User: A tryptophan stands out among the acidic and aliphatic residues at this site on a chemotaxis protein from Clostridia. I have a 64-residue helical minibinder to go with it.

Target: MKKTTREQCEEVIAARVETLVTRWQADKTQEEKKADHKLNERMDHWMKEITKEQRDAIEDCIDDMLDGNGMCQLYLYEEGVKDGIRLMKMIRDL

Starting binder: MSSSSSSSLYLAQKIAKVVKLSQIFGPRLVASVLRRRLESGKYSEEGRETIETQLEVVEEMARN

Predicted structure:
Amino acid sequence: MKKTTREQCEEVIAARVETLVTRWQADKTQEEKKADHKLNERMDHWMKEITKEQRDAIEDCIDDMLDGNGMCQLYLYEEGVKDGIRLMKMIRDL
Amino acid sequence: MSSSSSSSLYLAQKIAKVVKLSQIFGPRLVASVLRRRLESGKYSEEGRETIETQLEVVEEMARN
């Protein structure tokens, strides 16, 4: 239960980050919130139309991007003309 | 980029990254990836807490 000075600083930073993110989301305009919701619904619809294999590959890419791996960004660029077109098309298909 | 003994020092970067990815791919898909991470069992308790915090943020985005 004893916390070092470093652990105390890290806890303060974590709490501040959570507060700032919550505030950023609360400060979104209604138009921004509506756009976020619409994107999520369009994306969910498109993910149902691609194969499970394609969906798993996209999720693996996103997982790599969470670790800061730049290889997934290159894959999305190159596959944007091929299989990734459906993913990118959601942003443009209004 | 966190090491094997990750700390909350990286928490800000971790949350900002999932927010950015959610704006690109939609928060529901990012949440699915985060849930897969939690189910994997590969992460320490500290790592799981970071992922859980990320997931809370992303799920709030998906609800709005």

What does S22D/A62L do?

Model: It ranks lower than the start, which remains the current lead. Every structure here is computed, and each outcome is deduced from those models without any measurement. The mutations put an acid in helix 1 and a larger hydrophobic side chain in helix 3, but neither design has a reliable placement on the target, so contacts cannot explain the drop.

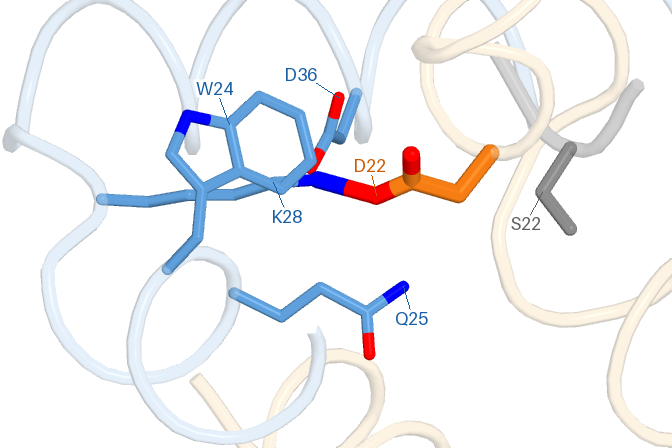
S22D near target W24, Q25, K28 and D36, with the old side chain gray, the new one orange and target residues blue. Throughout, dashed lines are the polar contacts of just the one model drawn; the description keeps to bonds found in a majority of the models.

User: What about T53K, in helix 3?

Model: This candidate ranks higher and becomes the current lead. Binder K53 holds no consistent contact with the target, so the cause is unclear, though added positive charge may suit such an acidic surface.

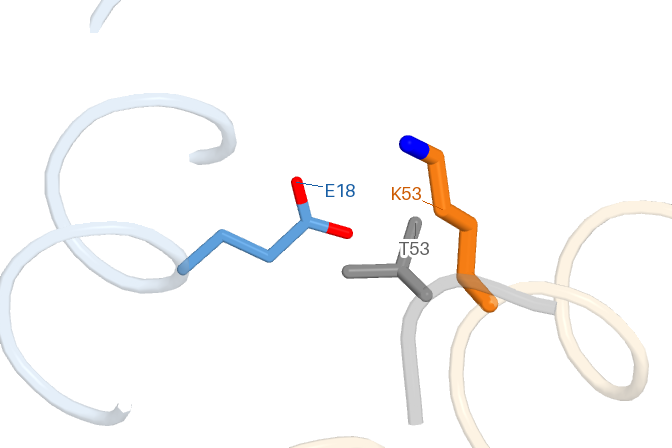
T53K beside target E18.

User: And A12Y/Q23R, both in helix 1?

Model: The pair ranks lower and is dropped. In the current lead, binder A12 sits against target A14 and V17, and binder Q23 against the tryptophan, target W24. After mutation, the binder's placement is uncertain. Tyrosine may be too large for alanine's space, but either change could be responsible.

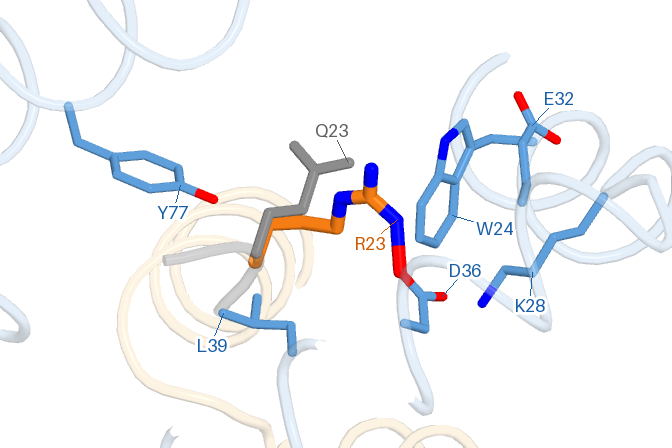
Q23R with target W24, K28, E32 and D36.

User: How does S8P/A16L fare in the same helix?

Model: It ranks far higher and takes over as the current lead. Binder S8 only grazes target E11 and A14, whereas proline rests against target E10 and E11. Binder A16 has no stable partner, while leucine reaches target V17, Q73 and L74, plausibly filling a largely hydrophobic gap. Elsewhere, binder L9, Q13 and L34 gain contacts with target I13, M71 and L66, respectively. The credit cannot be divided between the mutations.

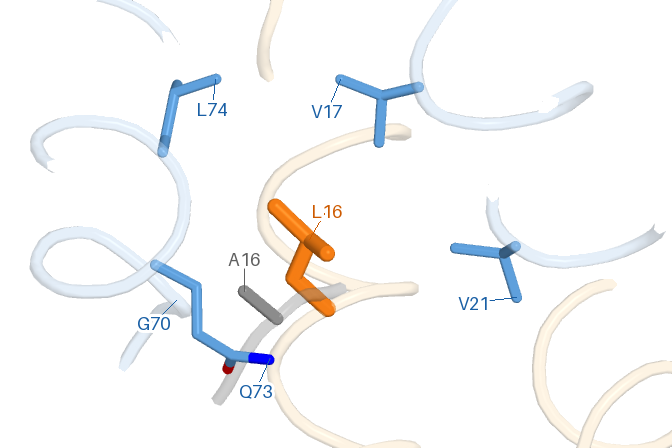
A16L among target V17, V21, Q73 and L74.

User: What happens with I15A/F25L/R36Q?

Model: It ranks far lower and is discarded. In helix 1 of the current lead, I15 lies against target E18 and V21, and binder F25 against target I62 and M65. In helix 2, binder R36 forms salt bridges with target E59 and D60. The candidate has no dependable pose, perhaps because it gives up hydrophobic bulk and charge pairing at once.

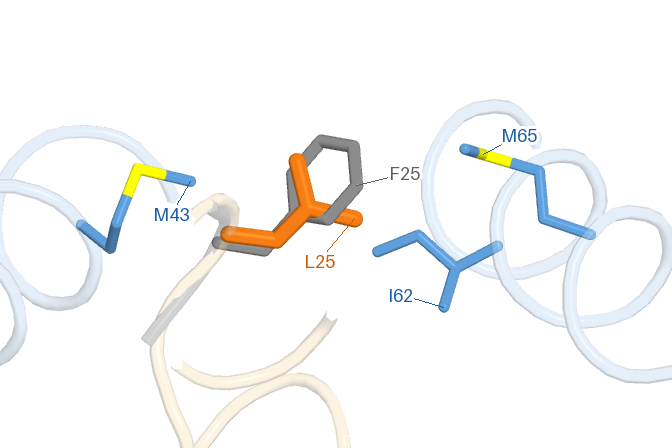
F25L laid onto the earlier design's pose, with target M43, I62 and M65.

User: And L21R/M61S, in helices 1 and 3?

Model: This also ranks far lower, leaving the current lead in place. Binder L21 nestles against target M65 and L66, and binder M61 against target W24 and Q25. A charged arginine and a small polar serine seem poor replacements for that nonpolar cover, and the model no longer settles on a docking arrangement.

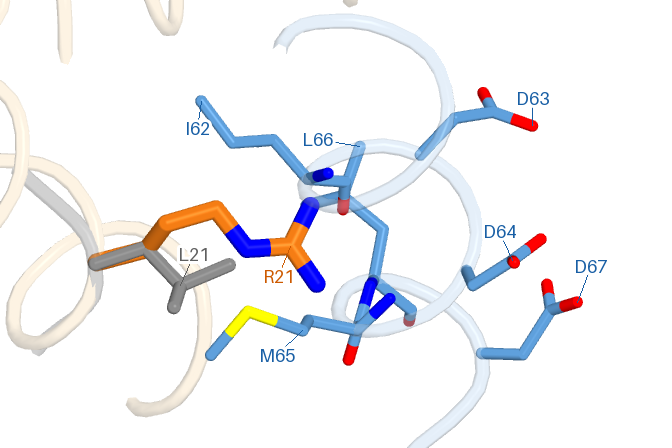
L21R superimposed on the earlier design's pose, near target I62, M65 and L66.

User: What does L29D/M61K give?

Model: A far lower ranking, so neither mutation is kept. Binder L29, in helix 2, sits among target M43, M47, E59 and I62. Aspartate there would probably bury a charge next to another acid, while lysine replaces the methionine covering target W24. Either could account for the loss of a credible pose.

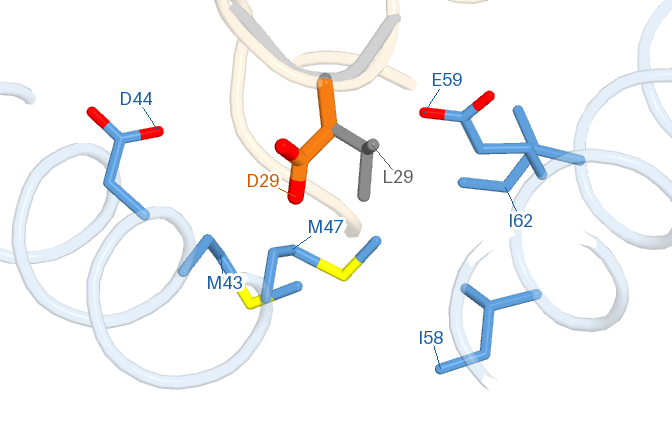
L29D overlaid on the earlier design's pose, among target M43, M47, E59 and I62.

User: How about F25V/R28Y?

Model: It ranks about level, and the current lead stands. Binder V25 retains target I62 but loses M65, and binder L34 leaves target L66. In helix 2, tyrosine keeps binder R28's backbone hydrogen bond to target N40 and trades the salt bridge with target D44 for packing. Neither the ring at 25 nor the charge at 28 looks essential, unless the changes offset each other.

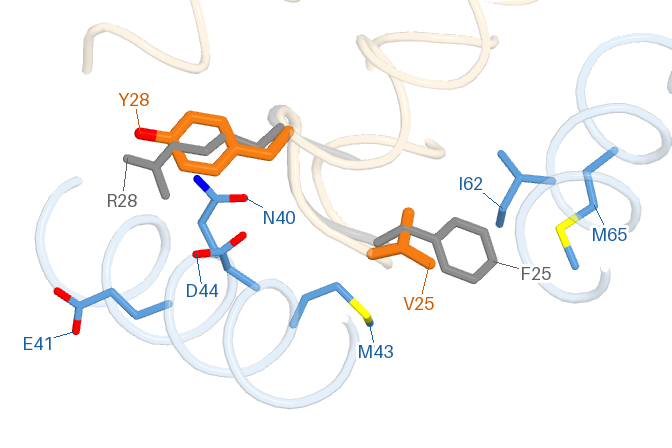
R28Y and F25V with target N40, D44, I62 and M65.

User: What about K14I, in helix 1?

Model: The ranking is essentially unchanged, and the mutation is not adopted. Isoleucine cannot make binder K14's hydrogen bond to the backbone of target L66, and binder L34 loses that residue too. A new bond from binder K17 to the backbone of target G68 may compensate.

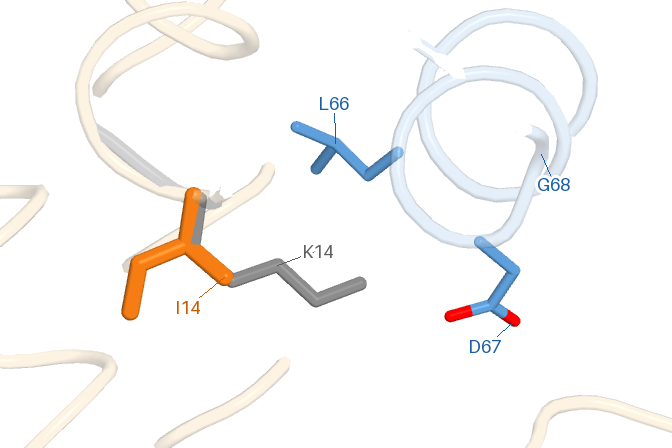
K14I beside target L66, D67 and G68.

User: And K17R/V57F, in helices 1 and 3?

Model: This candidate ranks higher and is the new current lead. Binder K17 simply leans on target G68; arginine also meets target M71 and hydrogen-bonds to the backbone of target M65. Its guanidinium group is well suited to exposed carbonyls. Binder V57 hardly reaches target V21, while the larger phenylalanine lies against both V21 and E18. Binder K53 also gains a salt bridge with target E18. Both mutations plausibly contribute.

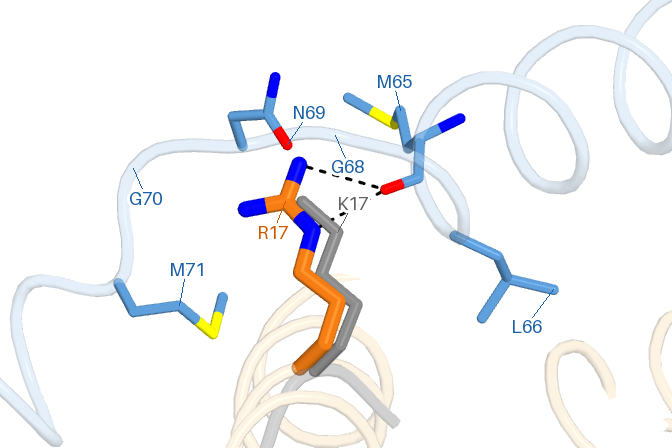
K17R with target M65, G68, G70 and M71.

User: What does Q13L/R17K do in helix 1?

Model: It ranks lower and is set aside. Binder Q13 touches target M71 and L74, whereas leucine touches Q73 and L74. Lysine at 17 loses arginine's backbone bond and only brushes target M65, G70 and Q73. This suggests that engaging the target loop around M71 matters, although neither mutation is isolated.

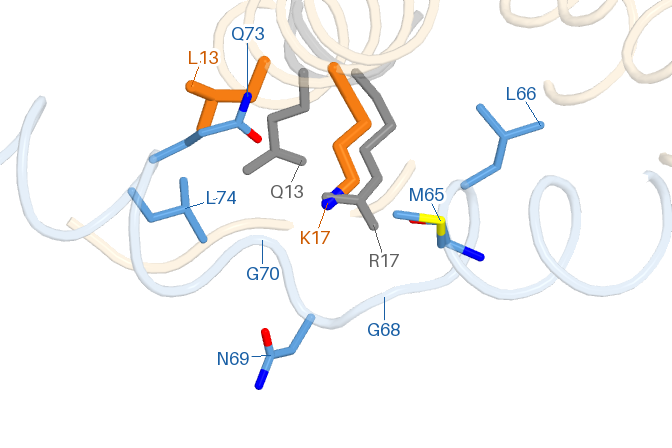
R17K and Q13L near target M65, G70, Q73 and L74.

User: How does L16V/L29F compare?

Model: It ranks lower, so both leucines stay. Binder V16 loses target V17 and L74, touching G70 and Q73. Binder F29 adds target R55 and I58 to leucine's partners, and helix 1 gains contacts around the target loop. However, binder R28 loses its bond to target N40, and binder F57 and M61 lose target E18 and W24, respectively. The binder may be shifting, gaining in one region at another's expense.

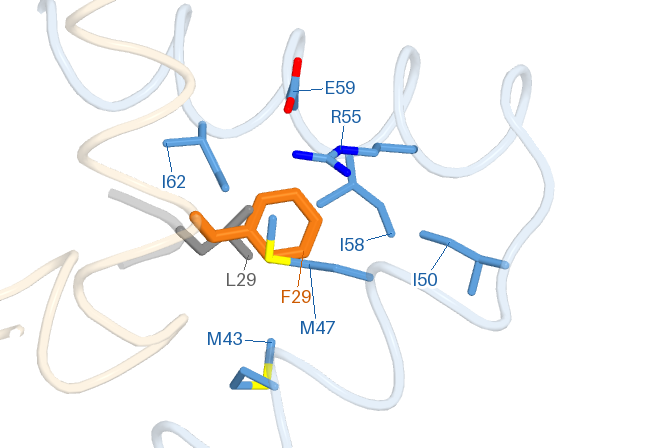
L29F among target M43, M47, R55, I58 and I62.

User: And R28W/K53Y, in helices 2 and 3?

Model: They rank about even with the current lead, which is retained. Binder W28 keeps the backbone bond to target N40 and lies along target E41 and D44. Binder Y53 touches and hydrogen-bonds to target E18, which binder I15 loses. These aromatic contacts appear to make up for the lost salt bridges with target D44 and E18.

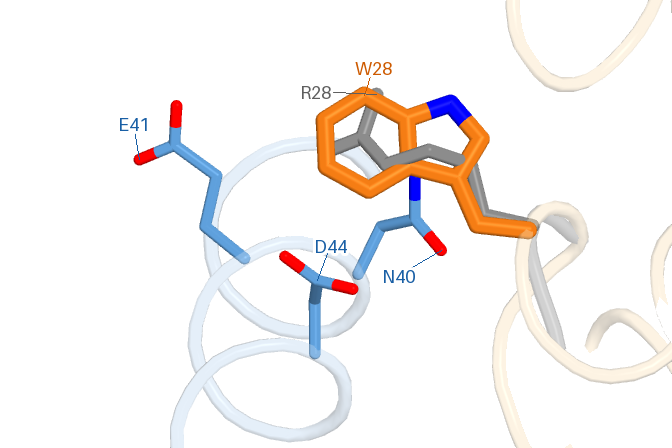
R28W with target N40, E41 and D44.

User: What about G47E, in helix 3?

Model: The ranking barely moves, and glycine stays. Neither residue makes a lasting target contact, which probably explains the indifference.

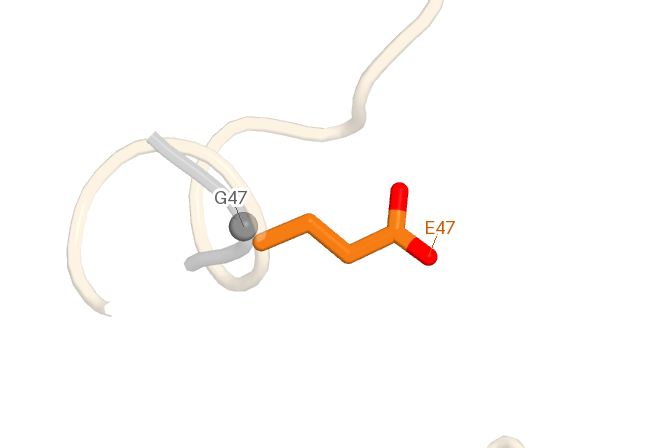
G47E, with no target residue close enough to draw.

User: What comes of L9F/R28E?

Model: It ranks far lower and is not carried forward. Binder L9, in helix 1, fits against target E10, I13 and L74, and binder R28 pairs with target D44. The candidate cannot be placed with confidence. Since uncharged aromatics are tolerated at 28, repulsion between acids is a likelier cause than the missing salt bridge, but crowding by phenylalanine is also possible.

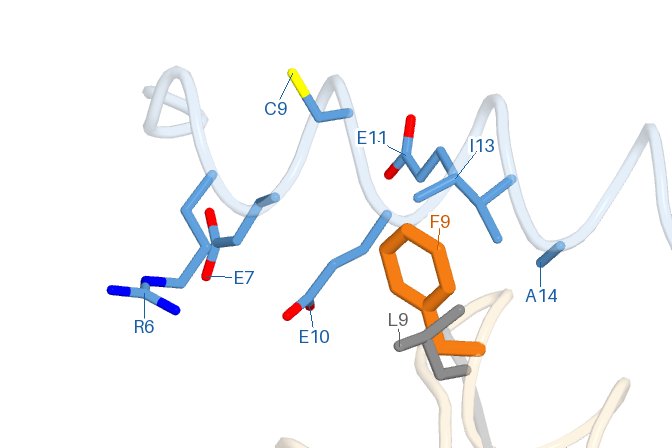
L9F laid onto the earlier design's pose, near target E10, I13 and A14.

User: And K14R?

Model: It ranks much the same, so lysine remains. Arginine keeps the hydrogen bond to the backbone of target L66 and adds one to that of target G68. With isoleucine also neutral here, bonds from this position seem to matter little.

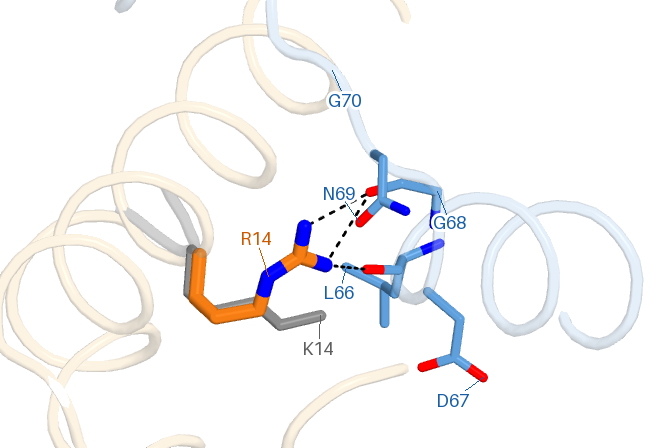
K14R beside target L66, D67 and G68.

User: What does L11S do, in helix 1?

Model: It leaves the ranking about where it is and is not kept. Leucine and serine both merely skim target E18, suggesting a peripheral position. Binder I15 loses its contact with target E18 at no evident cost.

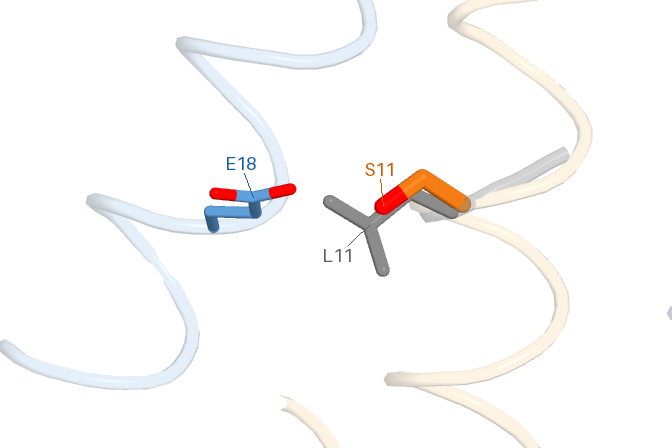
L11S near target E18.

User: How about Q13E/P27A/S32R, across helices 1 and 2?

Model: This ranks higher and becomes the current lead. Binder E13 keeps glutamine's contact with target M71, gives up target L74 and hydrogen-bonds to the backbone of target G70. Binder P27 only rests on target N40, while alanine makes a backbone hydrogen bond to it, possibly through the amide hydrogen that proline lacks. Binder R32 turns serine's hydrogen bond with target E59 into a salt bridge.

Elsewhere, binder R17 gains bonds to the backbone of target G68 and G70, binder N64 bonds to target D36, and binder L29 loses target E59. The improvement belongs to the mutations as a group.

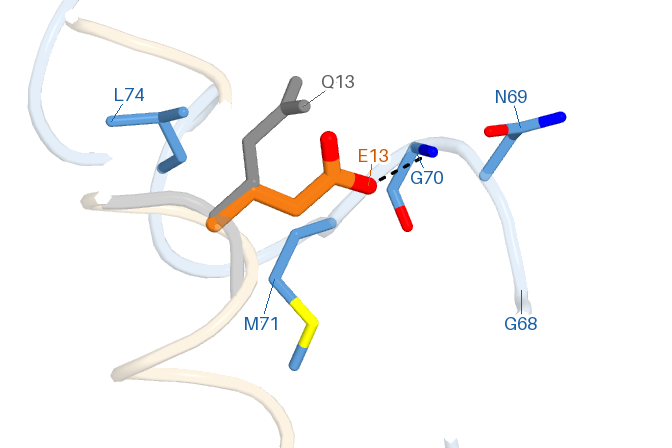
Q13E with target G70, M71 and L74.

User: And V19A/L34K, in those same helices?

Model: The candidate ranks far lower and is rejected. In the current lead, binder V19 touches target W24 and binder L34 touches target L66. Shrinking one and charging the other probably undermines these hydrophobic contacts, or the binder's own fold, and no trustworthy pose remains.

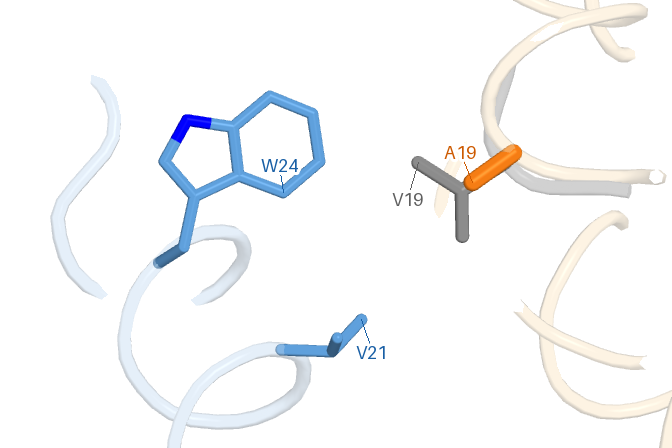
V19A overlaid on the earlier design's pose, with target V21 and W24.

User: Which design is best overall?

Model: The one carrying S8P/Q13E/A16L/K17R/P27A/S32R/T53K/V57F. It ranks far higher than the start and has a confidently predicted interface.

Final binder: MSSSSSSPLYLAEKILRVVKLSQIFGARLVARVLRRRLESGKYSEEGRETIEKQLEFVEEMARN

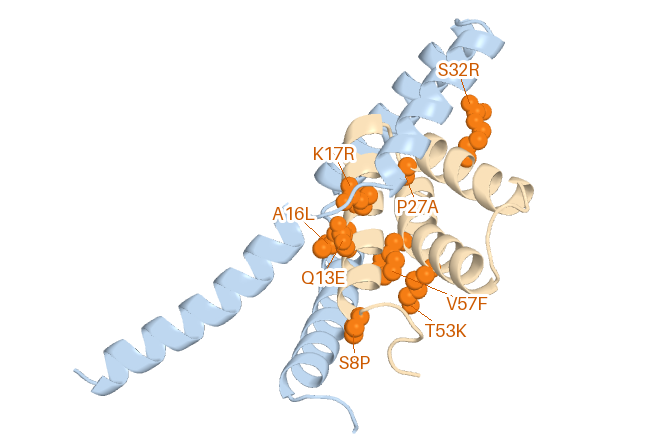
The whole final complex, with the target pale blue, the binder pale orange and side chains that differ from the start as orange spheres.

User: What does this target want from a binder?

Model: The predictions favor well-fitted nonpolar side chains over the target's hydrophobic patches. Binder L9, A12 and L16 cover target I13, A14, V17 and L74, with binder P8 alongside. Binder V19, F57 and M61 cover target V21 and W24, while binder L21, F25, L29 and L34 meet target M47, I62, M65 and L66.

Around these patches, they favor positive charges facing acids: binder R32, R36 and R37 at target E59, D60, D63 and D67. They also favor hydrogen bonds from binder E13 and R17 to the target loop's backbone, and from the backbone of binder 27 and 28 to target N40. Binder positions 11, 14 and 47 tolerate the changes tried, and 28 and 53 accept aromatics.

Most evidence comes from combined mutations, so the cautions are inferences. The predictions disfavor charges at binder 21, 29 and 34, an acid at 28, bulky rings at 9, 12 and 29, smaller side chains at 15, 16 and 19, and polar replacements for M61.